Q: The target is a multi-ubiquitin domain-containing protein from Eubacteriales, or possibly one domain of it.

Its sequence: MPGKENTNREHEEFKGTGSHNDNHGKNMVTIYVNDEAVAIHRGRQTVAEIKALGNVPATDILYQMPNYEVPLNDNDAVTIKGGERFKSCAPSGCSS

The starting minibinder, 64 residues long: GEEGEYSESEFEYYYRYFRKNRTKEEFREILNEMRRMKKAGKMSERMKRNYRFLKRIYRKWLSQ

The two are predicted to dock like this:
């Protein structure tokens, strides 16, 4: 009876569950919200989070620069790669 | 919000939002990077206030 196989417990360590996203600090990039540098994760991020991290009131409208033509909704997602620039304005001031 | 302070309703709104969109670990990563920016002198007074606000969210999250 080989006793080597009684260590089957080690197979439960979830080895190779692969692409777990544990890039602590390495997935952080800088964006600009109202000209302020803001740290945020790369990838798909909600507009509501961008506003929160950029100190933008939840009621204000966010735009991605340089194009003021597309107001962003809080539930929309933006793919962040680093260096993106956003501006905000009060709802009445954002009208076209 | 109104100028000058985050209301309790804004706090609860962002608390729920981050709980839905982030893990504790991901939120901590954001705070750690903000801390680095603060130590490097790259954070305005407005963003320092926002950093304190977000830390209050995290502390509530940990206490739950």
């Amino acid at each position: 009876m080989p006793g080597k196989e009684n260590t089957n417990r080690e197979h439960e360590e979830f080895k190779g569950t692969g692409s777990h996203n544990d890039n602590h600090g390495k997935n952080m990039v800088t964006i600009y919200v109202n000209d302020e540098a803001v740290a945020i994760h790369r990838g798909r991020q909600t507009v509501a989070e961008i506003k929160a991290l950029g100190n933008v009131p939840a009621t204000d409208i966010l735009y991605q620069m340089p194009n003021y033509e597309v107001p962003l909704n809080d539930n929309d997602a933006v793919t962040i790669k680093g260096g993106e620039r956003f501006k905000s304005c009060a709802p009445s001031g954002c009208s076209s | 919000g109104e100028e000058g302070e985050y209301s309790e309703s804004e706090f609860e709104y962002y608390y729920r939002y981050f709980r839905k969109n982030r893990t504790k670990e991901e939120f901590r990563e954001i705070l750690n990077e903000m801390r680095r920016m603060k130590k490097a002198g790259k954070m305005s007074e407005r963003m320092k206030r926002n950093y304190r606000f977000l830390k209050r969210i995290y502390r509530k999250w940990l206490s739950q």

What is the site like?

A: It centers on a target helix carrying E49, A52 and L53, flanked by strand residues such as E36, A37 and H41 and a loop containing N55 to A58. The binder's three helices face this mix of nonpolar and polar groups. The structures, and every verdict on whether binding rises, falls or holds, are computed rather than measured.

Q: With the start as the baseline, what do I30P and S44N do?

A: Predicted binding is much weaker, and no reliable complex emerges. Binder I30 rests against target M28, H41 and L53, while binder S44 hydrogen-bonds to target E36. Proline probably disrupts both that packing and the second helix, though S44N may contribute.

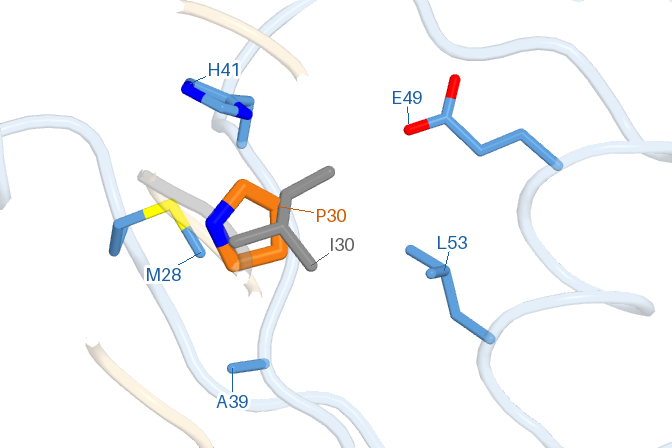
I30P is overlaid on the baseline pose near target M28, H41 and L53, with the old side chain gray, the new one orange and target residues blue. The close-ups each come from a single predicted structure, whose polar contacts are dashed; a bond that most other predictions lack is treated as absent in the text.

Q: What about E29L with I30H?

A: The modelled interaction gets much weaker, with no dependable placement. Leucine cannot keep binder E29's hydrogen bond to target H41, and histidine may be too polar for the patch that binder I30 covers.

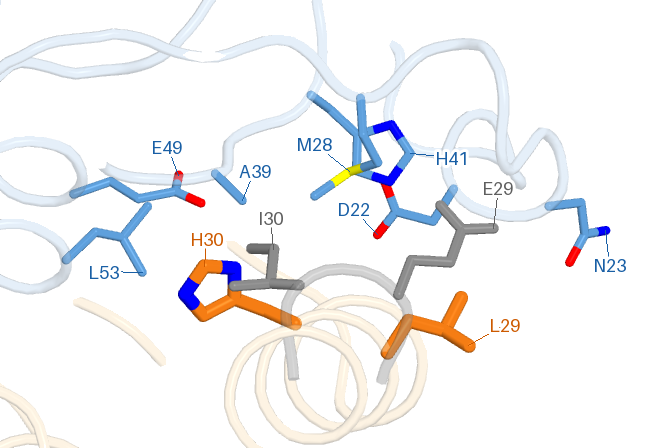
I30H and E29L are shown with target M28, H41 and L53.

Q: And Y13K with M37F?

A: They are predicted to impair binding greatly. Binder Y13 only grazes target A48 and D74, while binder M37 lies against target A37. A rigid ring might fit there less well than flexible methionine, but the new arrangement is too uncertain to tell.

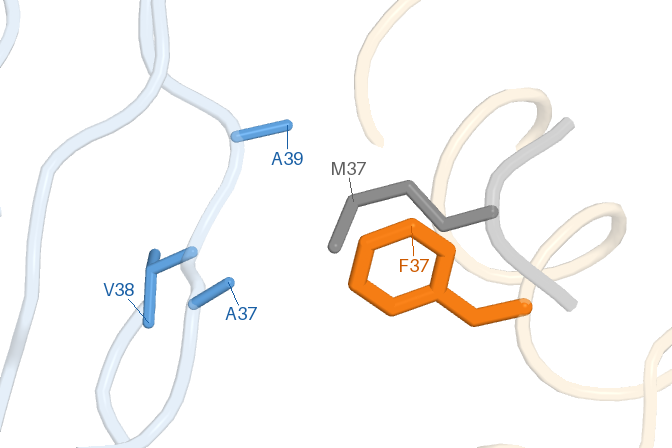
M37F appears beside target A37, V38 and A39.

Q: How do F18H and E33H fare?

A: Predicted binding is far weaker, without a trustworthy pose. In the baseline, binder F18 covers target E49, A52 and L53, and binder E33 touches target M28 and A39. Histidine may suit these largely nonpolar contacts poorly.

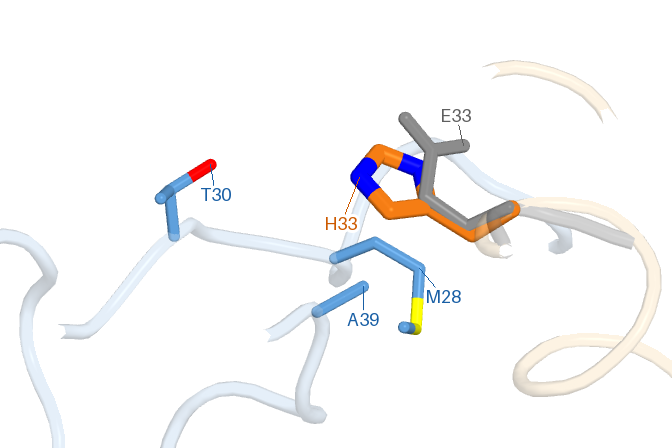
E33H is overlaid on the baseline pose by target M28, T30 and A39.

Q: What happens with F18I and L54P?

A: The modelled interaction gets weaker. Binder I18 keeps only target E49, and binder N50 loses its hydrogen bond to the target A52 backbone, although binder E10 and Y13 gain contacts with target A58 and D74, respectively. Binder P54 touches target L53, but proline may distort the third helix.

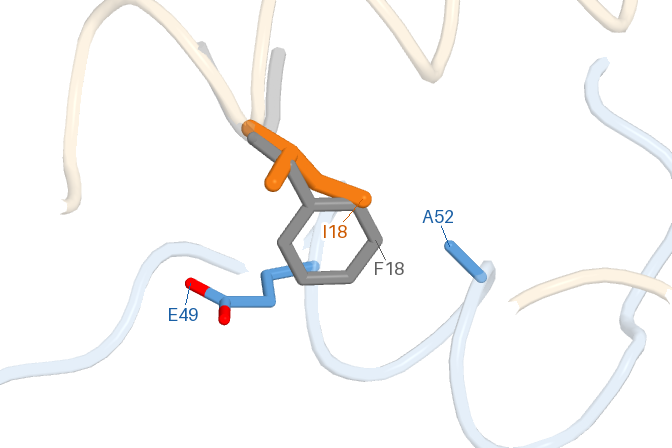
F18I is shown near target E49 and A52, with the old binder overlaid on the new pose.

Q: And R22Y with S44N?

A: This design is predicted to impair binding severely, and its placement is unresolved. Binder R22 forms a salt bridge with target E49 and a hydrogen bond with target Q45. Losing its positive charge is a plausible cause, but S44N could also disturb the bond to target E36.

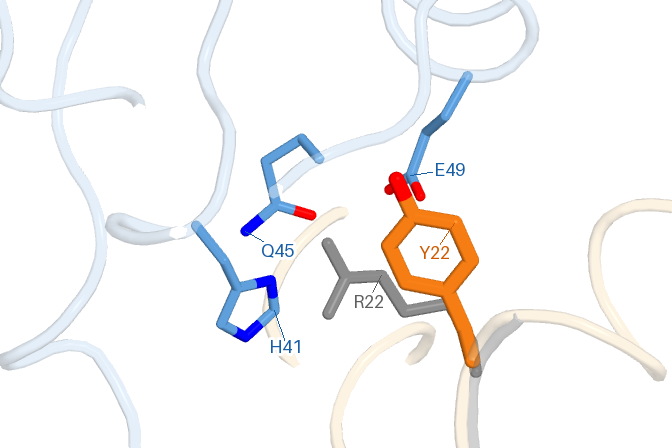
R22Y is overlaid on the baseline pose among target H41, Q45 and E49.

Q: What of E25H and E29Y?

A: Predicted binding is much weaker, with no credible complex. Binder E25 has no lasting target contact, so suspicion falls on replacing E29, which hydrogen-bonds to target H41. Neither mutation is assessed alone, however.

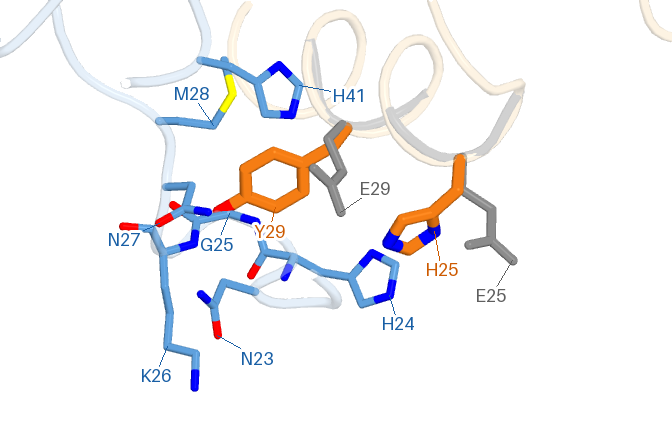
E29Y and E25H are overlaid on the baseline pose near target H24, G25 and H41.

Q: What do G4S and F18L do?

A: The modelled interaction gets much stronger, and this becomes the baseline. Binder position 4 makes no steady contact either way. Binder L18 touches only target E49, but binder E10 gains a hydrogen bond to the target A58 backbone and binder Y13 meets target D74. The salt bridge from binder R46 to target E36 is lost.

A smaller residue at 18 may let the first helix settle against the target. The F18I design gains the same contacts, so its weaker prediction may reflect the accompanying proline, or isoleucine's poorer fit in a helix.

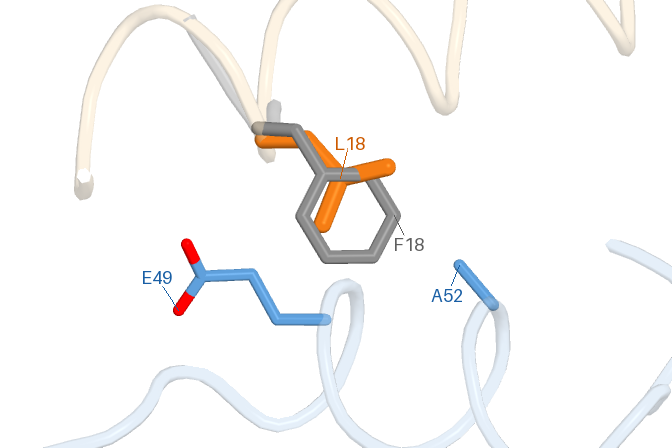
F18L appears by target E49 and A52, with the old binder overlaid on the new pose.

Q: From there, what about Y14L and R35L?

A: Predicted binding is far weaker. Binder Y14 nestles among target A48, K51, A52 and A58 and hydrogen-bonds to the backbone of target V56 and A58. Leucine, lacking the ring and hydroxyl, retains only A52. That probably explains the loss, since binder position 35 stays off the interface. New contacts from binder L31 and Y58 to target F14 do not compensate.

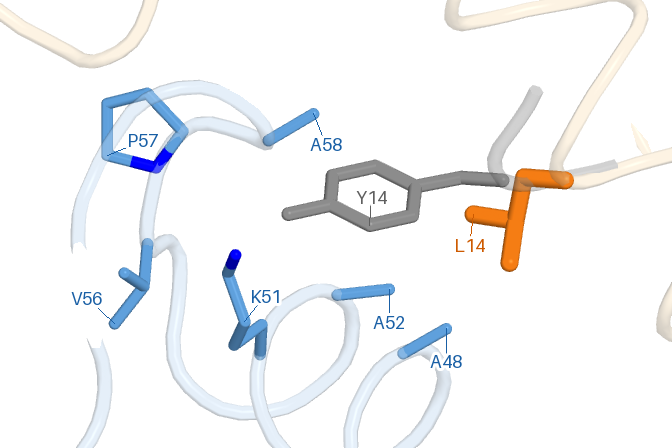
Y14L is shown among target A48, K51, A52, V56 and A58.

Q: And E10L with Y17N?

A: Together they are predicted to impair binding. Binder L10 still touches target A58 but cannot hydrogen-bond to its backbone. Binder N17 keeps target A48 but loses target N75, and binder Y14 loses some packing. Either mutation could be responsible.

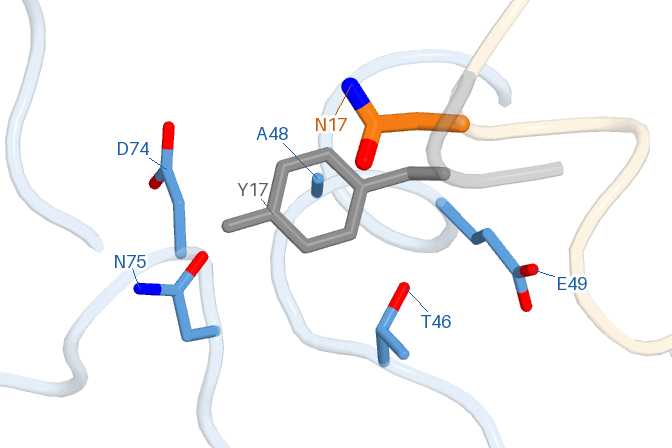
Y17N appears near target A48, D74 and N75.

Q: How do Y14I and N50E fare?

A: The modelled interaction gets much weaker, leaving no reliable pose. Isoleucine cannot reproduce binder Y14's hydrogen bonds. Binder N50 bonds to the backbone of target A52 and L53, probably by donating to carbonyl oxygens, which charged glutamate cannot do.

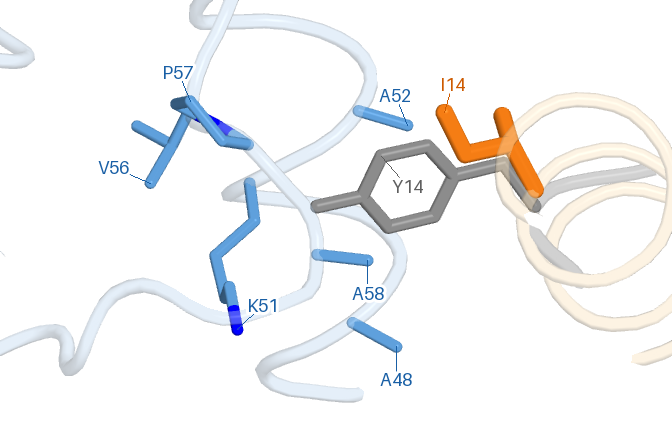
Y14I is overlaid on the baseline pose beside target A52, V56 and A58.

Q: What happens with G1S and Y6M?

A: Predicted binding is stronger, and both mutations join the baseline. Binder Y6 only brushes target N55 in the preceding baseline, whereas M6 packs against target N55 and P57. Flexible methionine may follow this loop more closely. It is the likelier contributor, as binder position 1 has no steady contact.

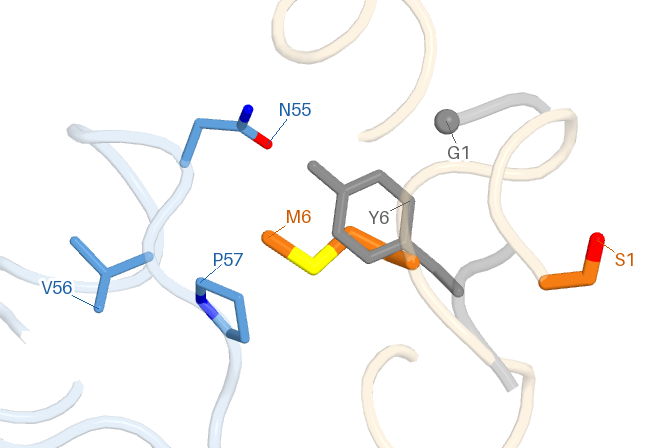
Y6M and G1S are shown with target N55, V56 and P57.

Q: And E26F with M47L?

A: They are predicted to impair binding greatly. Binder F26 keeps target H41 and adds target E49, while binder L47 largely loses methionine's packing against target E36. Branched leucine may lack the necessary reach, though removing the charge at 26 could matter too.

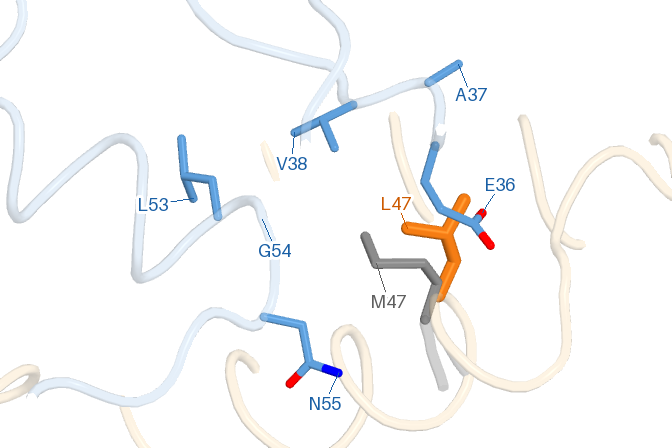
M47L appears beside target E36, A37 and V38.

Q: What about E10D and Y15S?

A: Predicted binding is about the same, so the baseline stays. Binder D10 loses packing against target P57 and A58 but keeps the hydrogen bond to the A58 backbone, suggesting that the bond matters more. Binder position 15 has no steady contact before or after.

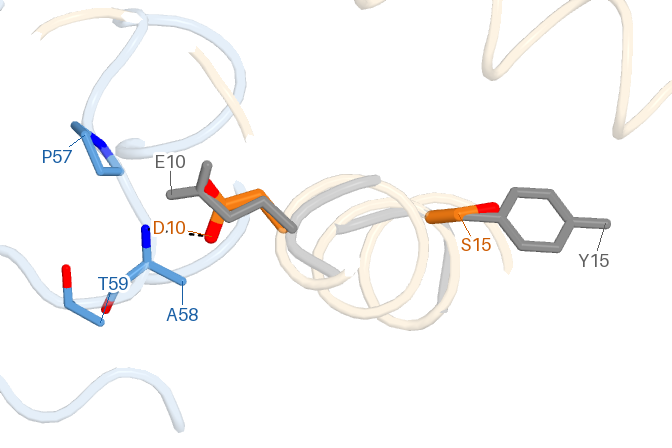
E10D and Y15S are shown with target P57, A58 and T59.

Q: What do Y17E and R22K do?

A: They are predicted to improve binding, and both are carried forward. Binder K22 preserves the hydrogen bond to target Q45 and the salt bridge to target E49, and adds packing against E49. Binder E17 keeps target A48 but gives up target D74 and N75, so those contacts seem dispensable. Elsewhere, binder L18 gains target A52 and binder M6 loses target P57. Lysine may fit more snugly, but its share of the gain is unknown.

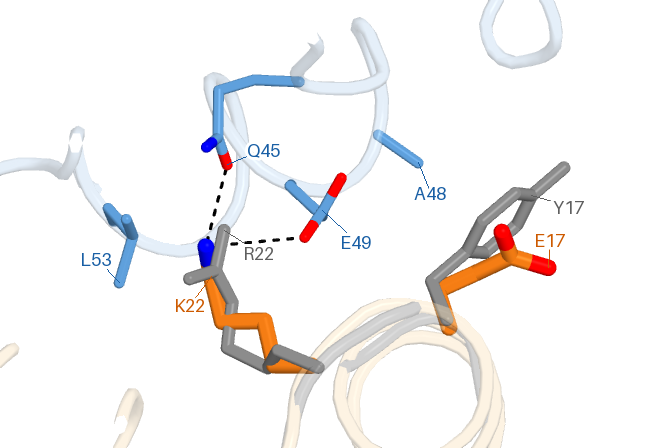
Y17E and R22K appear near target Q45, A48 and E49, with the old binder overlaid on the new pose.

Q: And E10V with M47Y?

A: The modelled interaction gets much weaker. Binder Y47 adds contacts with target V38 and G54 and a hydrogen bond to the target L53 backbone, and binder R46 regains its salt bridge to target E36. Binder V10, however, loses the bond to target A58. That loss, or strain from the bulky tyrosine, may outweigh the additions.

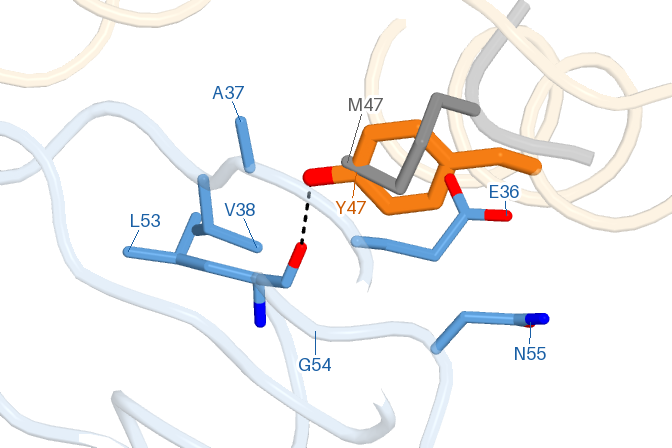
M47Y is shown among target E36, V38, L53 and G54.

Q: How do E29W and R36K fare?

A: Predicted binding is essentially unchanged, and neither is kept. Binder W29 trades target H41 for target H24 and G25, binder Y13 gains target A48, and binder position 36 stays off the interface. The H41 bond thus looks replaceable, perhaps because new packing offsets it, so its loss alone may not explain the E29L and E29Y designs.

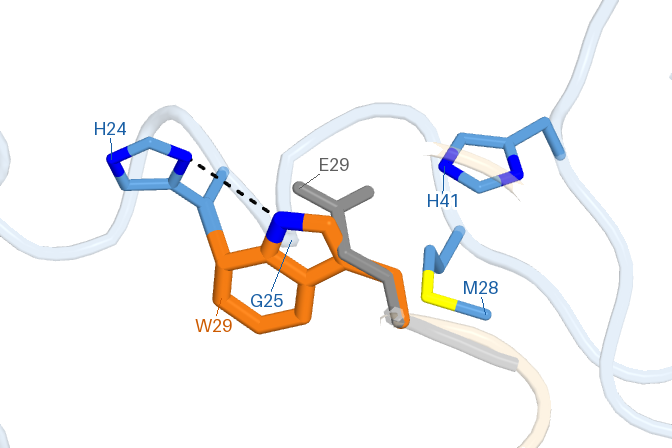
E29W appears near target H24, G25 and H41, with the old binder overlaid on the new pose.

Q: What about M47A and L62A?

A: Predicted binding is weaker. Binder A47 scarcely reaches target E36, and binder N50 loses its bond to the target A52 backbone. Alanine probably leaves a gap, although L62A, away from the interface, could affect the binder's own fold.

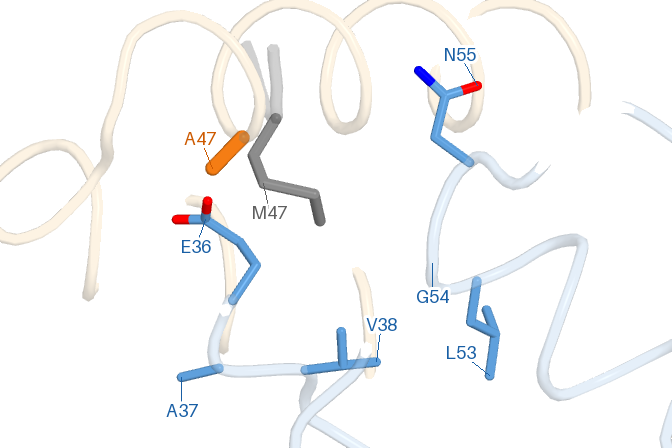
M47A is shown beside target E36, V38 and L53.

Q: Which design is best overall?

A: The one carrying G1S, G4S, Y6M, Y17E, F18L and R22K. Its predicted binding is much stronger than the start's, and its interface is modelled with confidence.

Its sequence: SEESEMSESEFEYYYRELRKNKTKEEFREILNEMRRMKKAGKMSERMKRNYRFLKRIYRKWLSQ

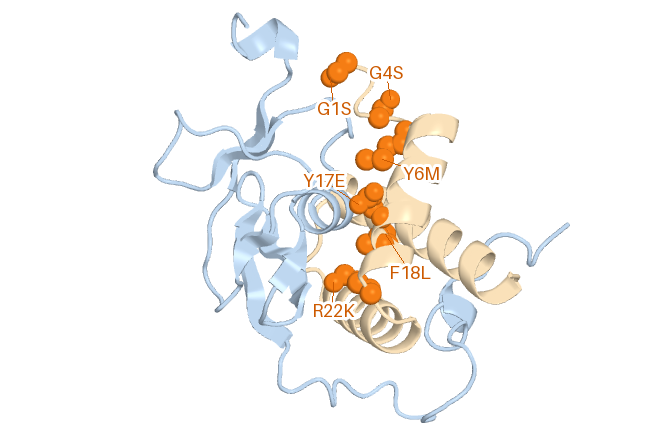
The whole final complex has the target in pale blue and the binder in pale orange, with side chains that differ from the start as orange spheres.

Q: What does this target want from a binder?

A: The mutations come in pairs, so individual roles are inferred. The predictions favor hydrogen bonds to the target's backbone: tyrosine at binder position 14 for target V56 and A58, glutamate or aspartate at 10 for target A58, and asparagine at 50 for target A52 and L53. They also favor a positive side chain at binder position 22, lysine in the best design, facing target E49 and Q45.

Around these, they favor medium-sized nonpolar binder residues: leucine at 18, isoleucine at 30, and methionine at 6, 37 and 47. Binder positions 17 and 29 accept some replacements. The predictions disfavor designs that put proline in a helix, histidine at 18 or 30, aliphatic residues at 10 or 14, or leucine, tyrosine or alanine at 47, even when new contacts appear.